Changes to a minibinder against a Streptomyces STAS domain protein

The target, a STAS domain-containing protein from Streptomyces: MSSVSGSDDRPSDPTRSHAAGLPYLSQHEQEGAWVVAVHGAFDSNSTPSLSAALEAGAASFSKVVVDAAGLTIADSTVLNVLLTFNRTAAARLYVARPAPPLRRVLELTGADTVLDIRPTVEDALAP

The starting binder, 90 residues long: SRERLRRDILDLVDLFRGSGELDVLREYRPELYERFEREADERPEDVPDVLEEIFDDLGNHPDLSPEAREQFRNDRELFEMLMEIIRARQ

The site was a largely helical face of the target, with hydrophobic Leu79, Leu83, Leu108 and Val114 lying alongside polar Ser76, Asn80, Arg87 and Thr109. The binder met it mainly through helix 5, using Leu78, Met81, Leu82 and Ile85 for packing, Asn74 and Asp75 for hydrogen bonds and Glu84 for a salt bridge, while Asp11 reached in from helix 1. All structures and binding effects described here came from calculation, not experiment.

Each round changed the binder and compared the result with the parent sequence, meaning the best design up to that point.

1. Leu78Ser was predicted to destabilize the complex. From helix 5, the leucine had packed against target Ser76, Leu79 and Asn80, whereas the serine variant could not be placed reliably. A small polar side chain probably left that surface poorly covered, and the parent sequence was retained.

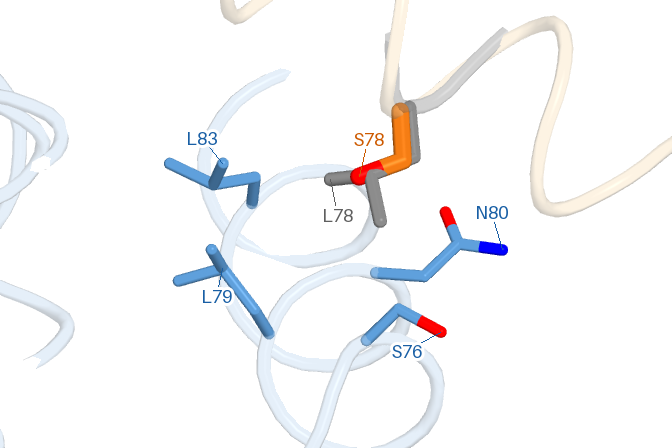
Leu78Ser overlaid on the earlier pose beside target Ser76, Leu79, Asn80 and Leu83, with the old side chain gray, the new one orange and target residues blue, as in all close-ups. Only one of the repeated predictions is pictured each time, with dashes for its possible hydrogen bonds; only those that persist from model to model count as bonds in the text.

2. Asp11Glu made no appreciable difference to predicted binding and was not adopted. Both side chains lay against target Leu108. The extra methylene preserved the charge and apparently added little to this helix 1 contact.

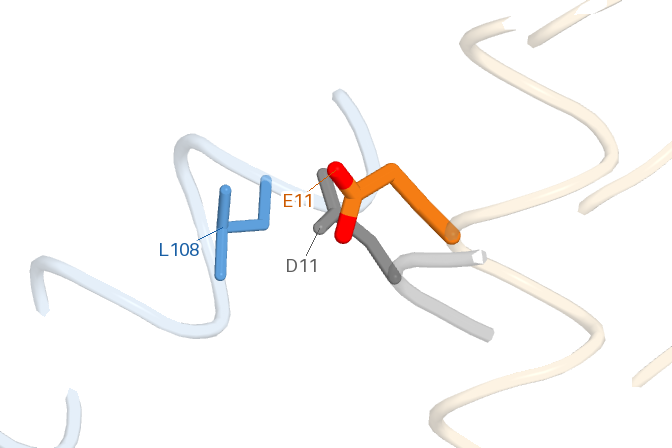
Asp11Glu next to target Leu108.

3. Leu15Val + Leu78Ala + Leu82Phe + Arg89Met was disfavored by the calculation and dropped. Binder Leu78 and Leu82 had both packed on target Leu79, while Leu15 had grazed target Leu79 and Val105, and Arg89 had just reached Thr109 and Gly110. No dependable pose emerged. Shortening residue 78 may have cost packing, as in round 1, but the four effects could not be separated.

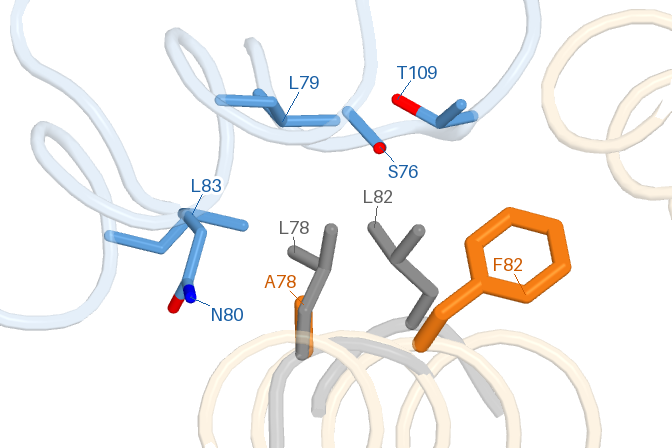
Leu82Phe and Leu78Ala overlaid on the earlier pose, with target Ser76, Leu79, Asn80, Leu83 and Thr109.

4. Leu15Thr was predicted to bind more weakly, so the leucine stayed. It had made only glancing contact from helix 1 with target Leu79 and Val105, yet the threonine variant had no well-defined placement. A shorter, hydroxyl-bearing side chain may have suited these greasy neighbors poorly.

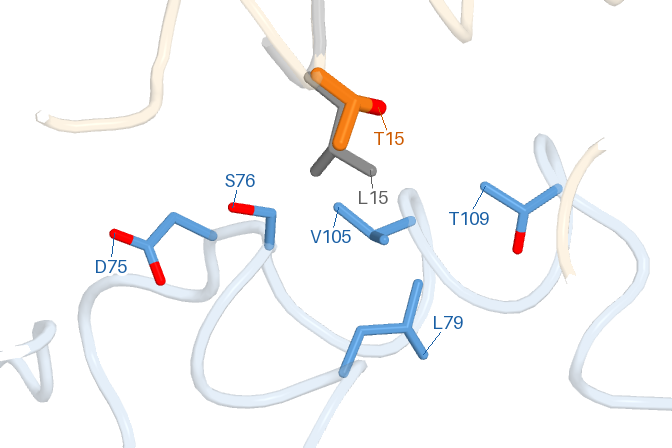
Leu15Thr overlaid on the earlier pose near target Asp75, Ser76, Leu79, Val105 and Thr109.

5. For Asp8Asn + Leu15Ile + Arg89Glu, the predicted effect was negative, and the set was discarded. Binder Asp8 in helix 1 had no persistent partner, and Leu15 and Arg89 had only brushed the target. The changes removed one charge, reversed another and altered the branching at 15, but with the variant's pose uncertain, the contacts did not reveal which mattered.

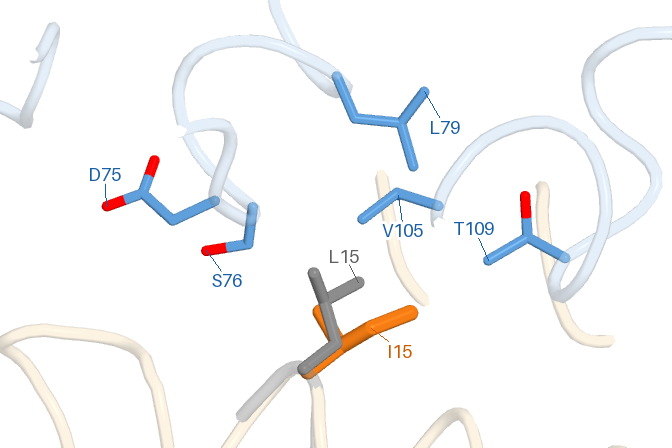
Leu15Ile overlaid on the earlier pose near target Asp75, Ser76, Leu79, Val105 and Thr109.

6. Leu15Tyr + Leu82Met gave a predicted loss and was set aside. Binder Leu15 had lightly touched target Leu79 and Val105, and Leu82 had rested on Leu79 and Thr109. A bulky ring and a more flexible chain thus arrived beside the same target leucine. Either might have disturbed the fit, though no trustworthy pose was available to show how.

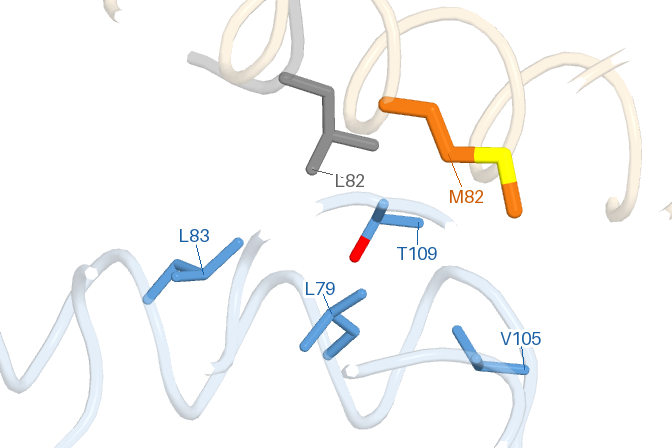
Leu82Met with target Leu79, Leu83, Val105 and Thr109.

7. Asn74Lys + Ile86Gln was predicted to stabilize the complex and became the parent sequence. In helix 5, Lys74 retained the backbone hydrogen bond that the asparagine had made to target Asn80. Ile86 had lacked a consistent contact, but Gln86 hydrogen-bonded to the backbone of target Thr109. An amide suits exposed main chain, although this round could not assign the gain to either change.

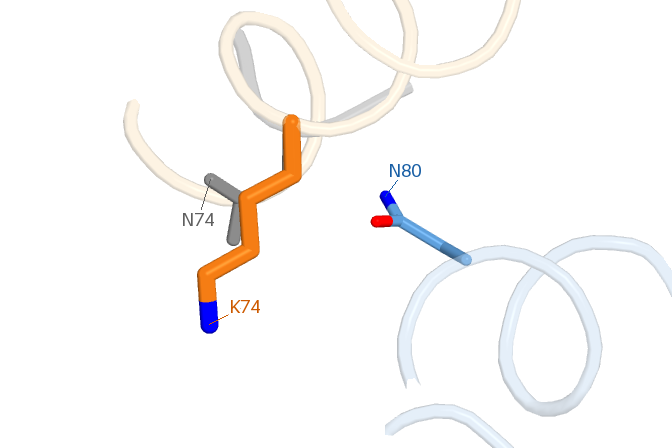
Asn74Lys beside target Asn80.

8. Met81Leu + Leu82Phe was strongly disfavored by the calculation and went no further. Binder Met81 had lain across target Leu83 and Arg87, with Leu82 next to it in the packing face of helix 5. The variant could not be positioned with confidence. Both replacements were hydrophobic, which suggested that shape mattered too, but neither was tested alone.

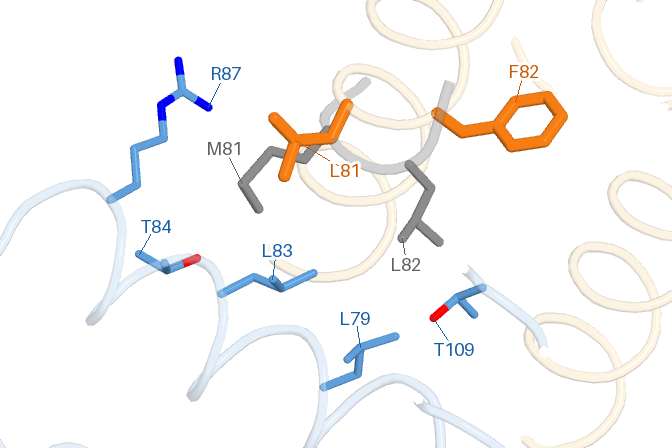
Met81Leu and Leu82Phe overlaid on the earlier pose, with target Leu79, Leu83, Thr84, Arg87 and Thr109.

9. Asp11Glu + Arg43Asn + Glu67Arg + Phe79Gln was predicted to bind more tightly, and all four changes were carried forward. Glu11 still packed on target Leu108, now joined by binder Asp8. Arg67 in helix 5 grazed target Ser44 and Asn45, where the glutamate had made no regular contact. Binder positions 43, in a loop, and 79, in helix 5, had no stable partner before or after. Since Asp11Glu alone had been neutral, the gain probably involved the other changes.

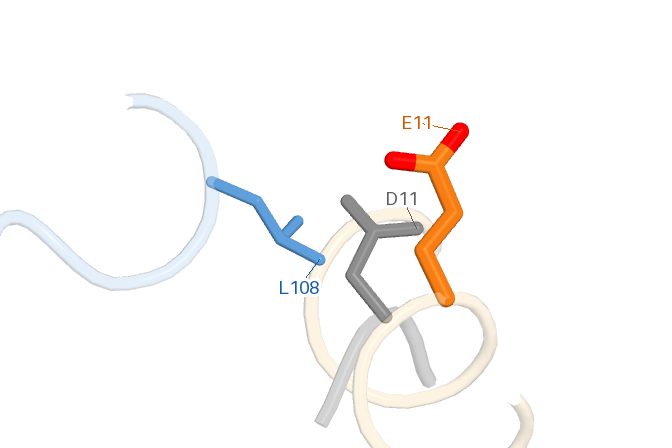
Asp11Glu against target Leu108.

10. Glu84Lys was predicted to destabilize the complex and was rejected. The helix 5 glutamate had formed a salt bridge with target Arg87, while the lysine found no lasting partner, and binder Met81 also lost its packing on that arginine. Binder Asp8 gained a salt bridge to target Arg104, and Leu82 gained packing on target Leu79, but these apparently did not make up for the lost charge pair.

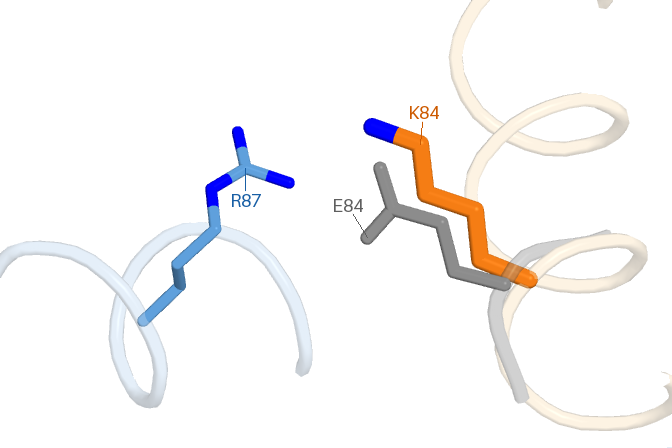
Glu84Lys near target Arg87.

11. Ile85Val brought a large predicted loss, leaving the parent sequence unchanged. Late in helix 5, the isoleucine had packed against target Leu83, Gly110 and Val114; with valine, the pose became unreliable. Valine keeps the branching but is one carbon shorter, so the reach of isoleucine into this hydrophobic patch was probably important.

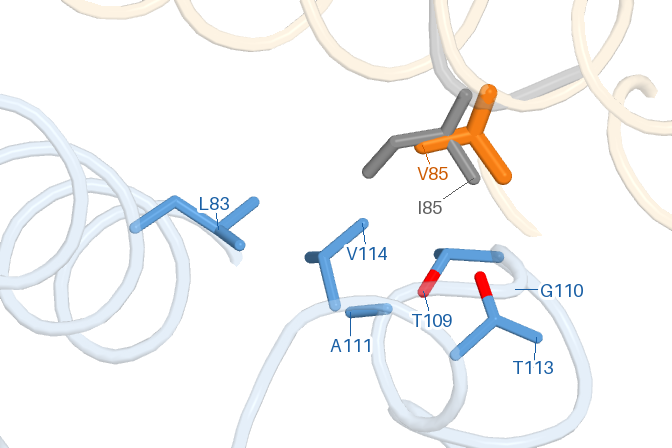
Ile85Val overlaid on the earlier pose among target Leu83, Thr109, Gly110, Ala111, Thr113 and Val114.

12. The calculation disfavored Glu11Asp + Glu84Arg, and neither change was kept. Asp11 packed on target Leu108 as the glutamate had, but Arg84 replaced the salt bridge with a positive charge close to target Arg87. That repulsion was the likelier cause, given rounds 2 and 10, although the pair did not isolate it.

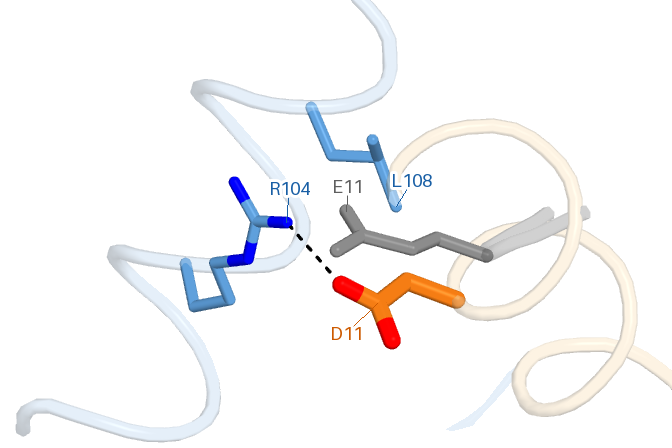
Glu11Asp with target Arg104 and Leu108.

13. Lys74Asn was predicted to bind much more weakly, so the lysine remained. The parent had a backbone hydrogen bond from this position to target Asn80, whereas the reverted design had no credible pose. This showed that the prediction depended on Lys74 in this background. The contacts did not explain why, since asparagine had made the same bond in the starting design.

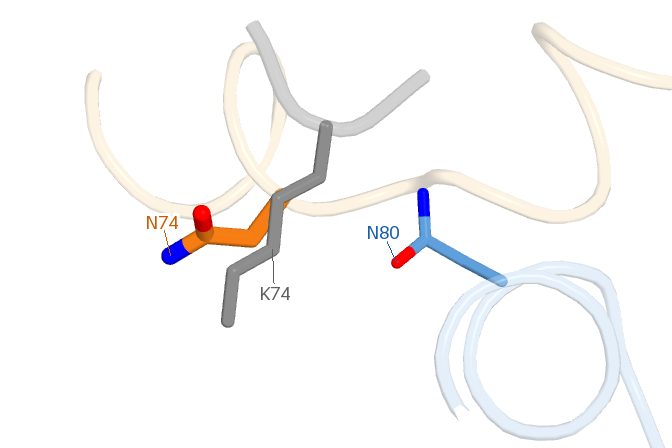
Lys74Asn overlaid on the earlier pose beside target Asn80.

14. Glu84Phe had a strongly negative predicted effect and was not retained. The ring could not reproduce the salt bridge to target Arg87, and the binder's placement became uncertain. With lysine and arginine also appearing in disfavored designs, the simplest inference was that this pose needed an acid opposite the target arginine.

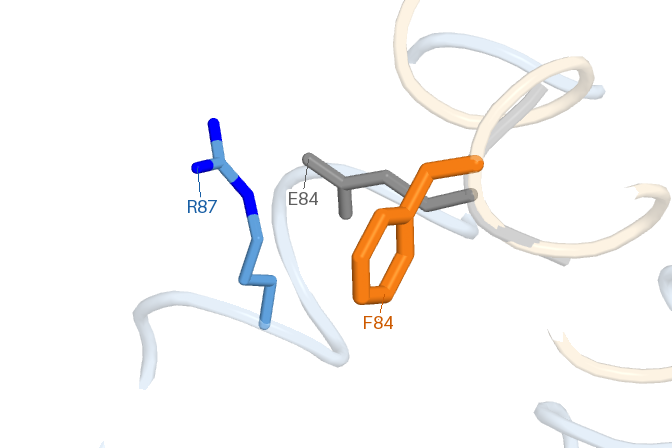
Glu84Phe near target Arg87.

15. Lys74Gln + Leu82Asn was predicted to destabilize the complex severely and was discarded. Binder Lys74 had bonded through the backbone to target Asn80, and Leu82 had packed on Thr109; the variant yielded no convincing arrangement. Losing the lysine had already been costly, and a small polar residue at 82 may also have weakened the packing face, but their shares were unresolved.

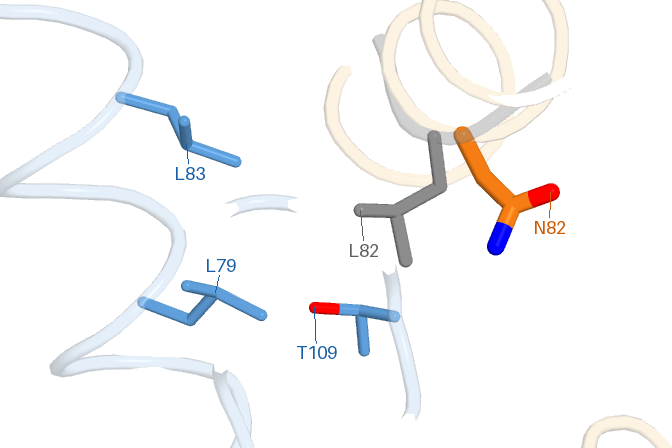
Leu82Asn overlaid on the earlier pose, with target Leu79, Leu83 and Thr109.

16. Leu15Ile + Glu21Phe + Glu52Leu produced a large predicted gain and became the parent sequence. By now binder Leu15 had been packing on target Asp75, Ser76 and Val105. Isoleucine kept those contacts, reached target Leu108 and added a main-chain-to-main-chain hydrogen bond with Ser76. Phe21 in helix 2 and Leu52 in helix 4, like the glutamates they replaced, made no sustained contact. Closer seating of helix 1 was a plausible explanation, but Leu15Ile had also been in the disfavored set of round 5, so its companions or the altered background may have mattered.

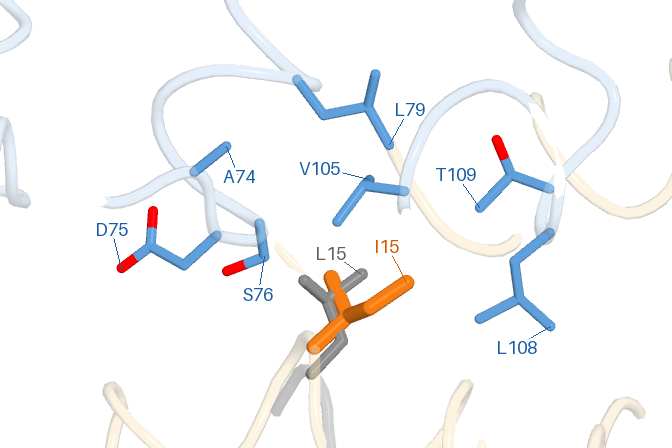
Leu15Ile among target Ala74, Asp75, Ser76, Leu79, Val105, Leu108 and Thr109.

17. Leu82Tyr was favored by the calculation and kept. The leucine had packed on target Thr109, whereas the tyrosine lay against Leu108, and the pose shifted. Binder Lys74 gained packing on target Asn80, though it also approached the like-charged Arg87, and binder Asp75 gained a hydrogen bond to Asn80. Binder Ile15 lost its packing on target Asp75 and Ser76, and Arg67 lost a hydrogen bond to target Asn45. The broad ring probably suited the new seating. Phenylalanine here had appeared only in disfavored combinations on earlier parents, so the role of the hydroxyl remained open.

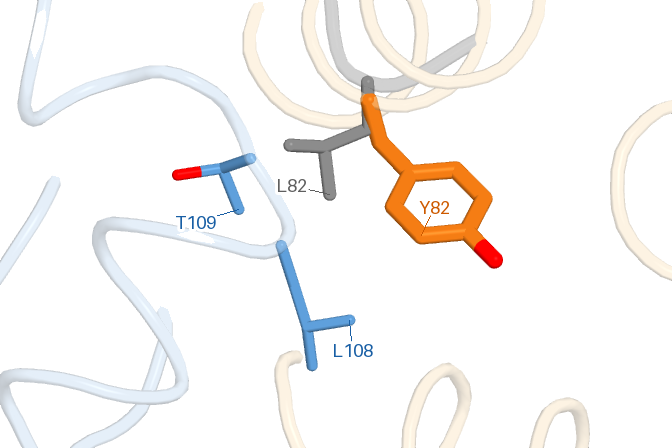
Leu82Tyr with target Leu108 and Thr109, the old binder being overlaid on the new pose.

The design from round 17 was the best overall, with a confidently modelled interface and much tighter predicted binding than the start. It carried Asp11Glu + Leu15Ile + Glu21Phe + Arg43Asn + Glu52Leu + Glu67Arg + Asn74Lys + Phe79Gln + Leu82Tyr + Ile86Gln.

Its sequence: SRERLRRDILELVDIFRGSGFLDVLREYRPELYERFEREADENPEDVPDVLLEIFDDLGNHPDLSPRAREQFRKDRELQEMYMEIQRARQ

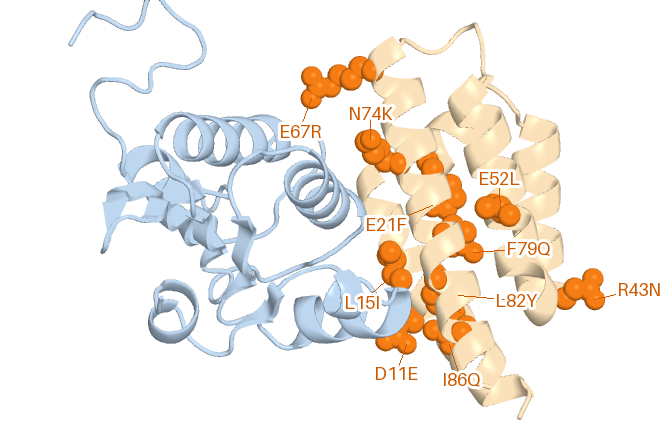
The whole final complex, with the target pale blue, the binder pale orange and side chains that differ from the start as orange spheres.

For this target, the predictions favored a substantial hydrophobic face on helix 5. In the final model, binder Leu78 covered target Ser76, Leu79 and Thr109, Met81 lay on Gly110 and Ala111, Tyr82 on Leu108, and Ile85 on Thr109 and Gly110. Helix 1 extended this face, with Ile15 on target Leu108 and Thr109 and Phe16 on Ser76, while Ile15 kept its main-chain bond to Ser76.

Around that core, the favored design used polar side chains, mostly long ones. Binder Lys74 packed on target Asn80 and Thr84, and binder Asp75 hydrogen-bonded to Ser76 and Asn80. Glu11 paired with target Arg104, while Gln86 and Arg89 bonded to the target backbone at Leu108 and Glu107, respectively. Glutamate was preferred at 84, although its salt bridge to target Arg87 was not among the final contacts and the position was not retested after the shift.

The calculations argued against shortening the side chains at 78 or 85, putting threonine at 15, returning 74 to asparagine, or placing a basic or aromatic residue at 84. They favored nonpolar side chains large enough to reach the target's hydrophobic patch, bordered by partners for its polar groups and exposed backbone.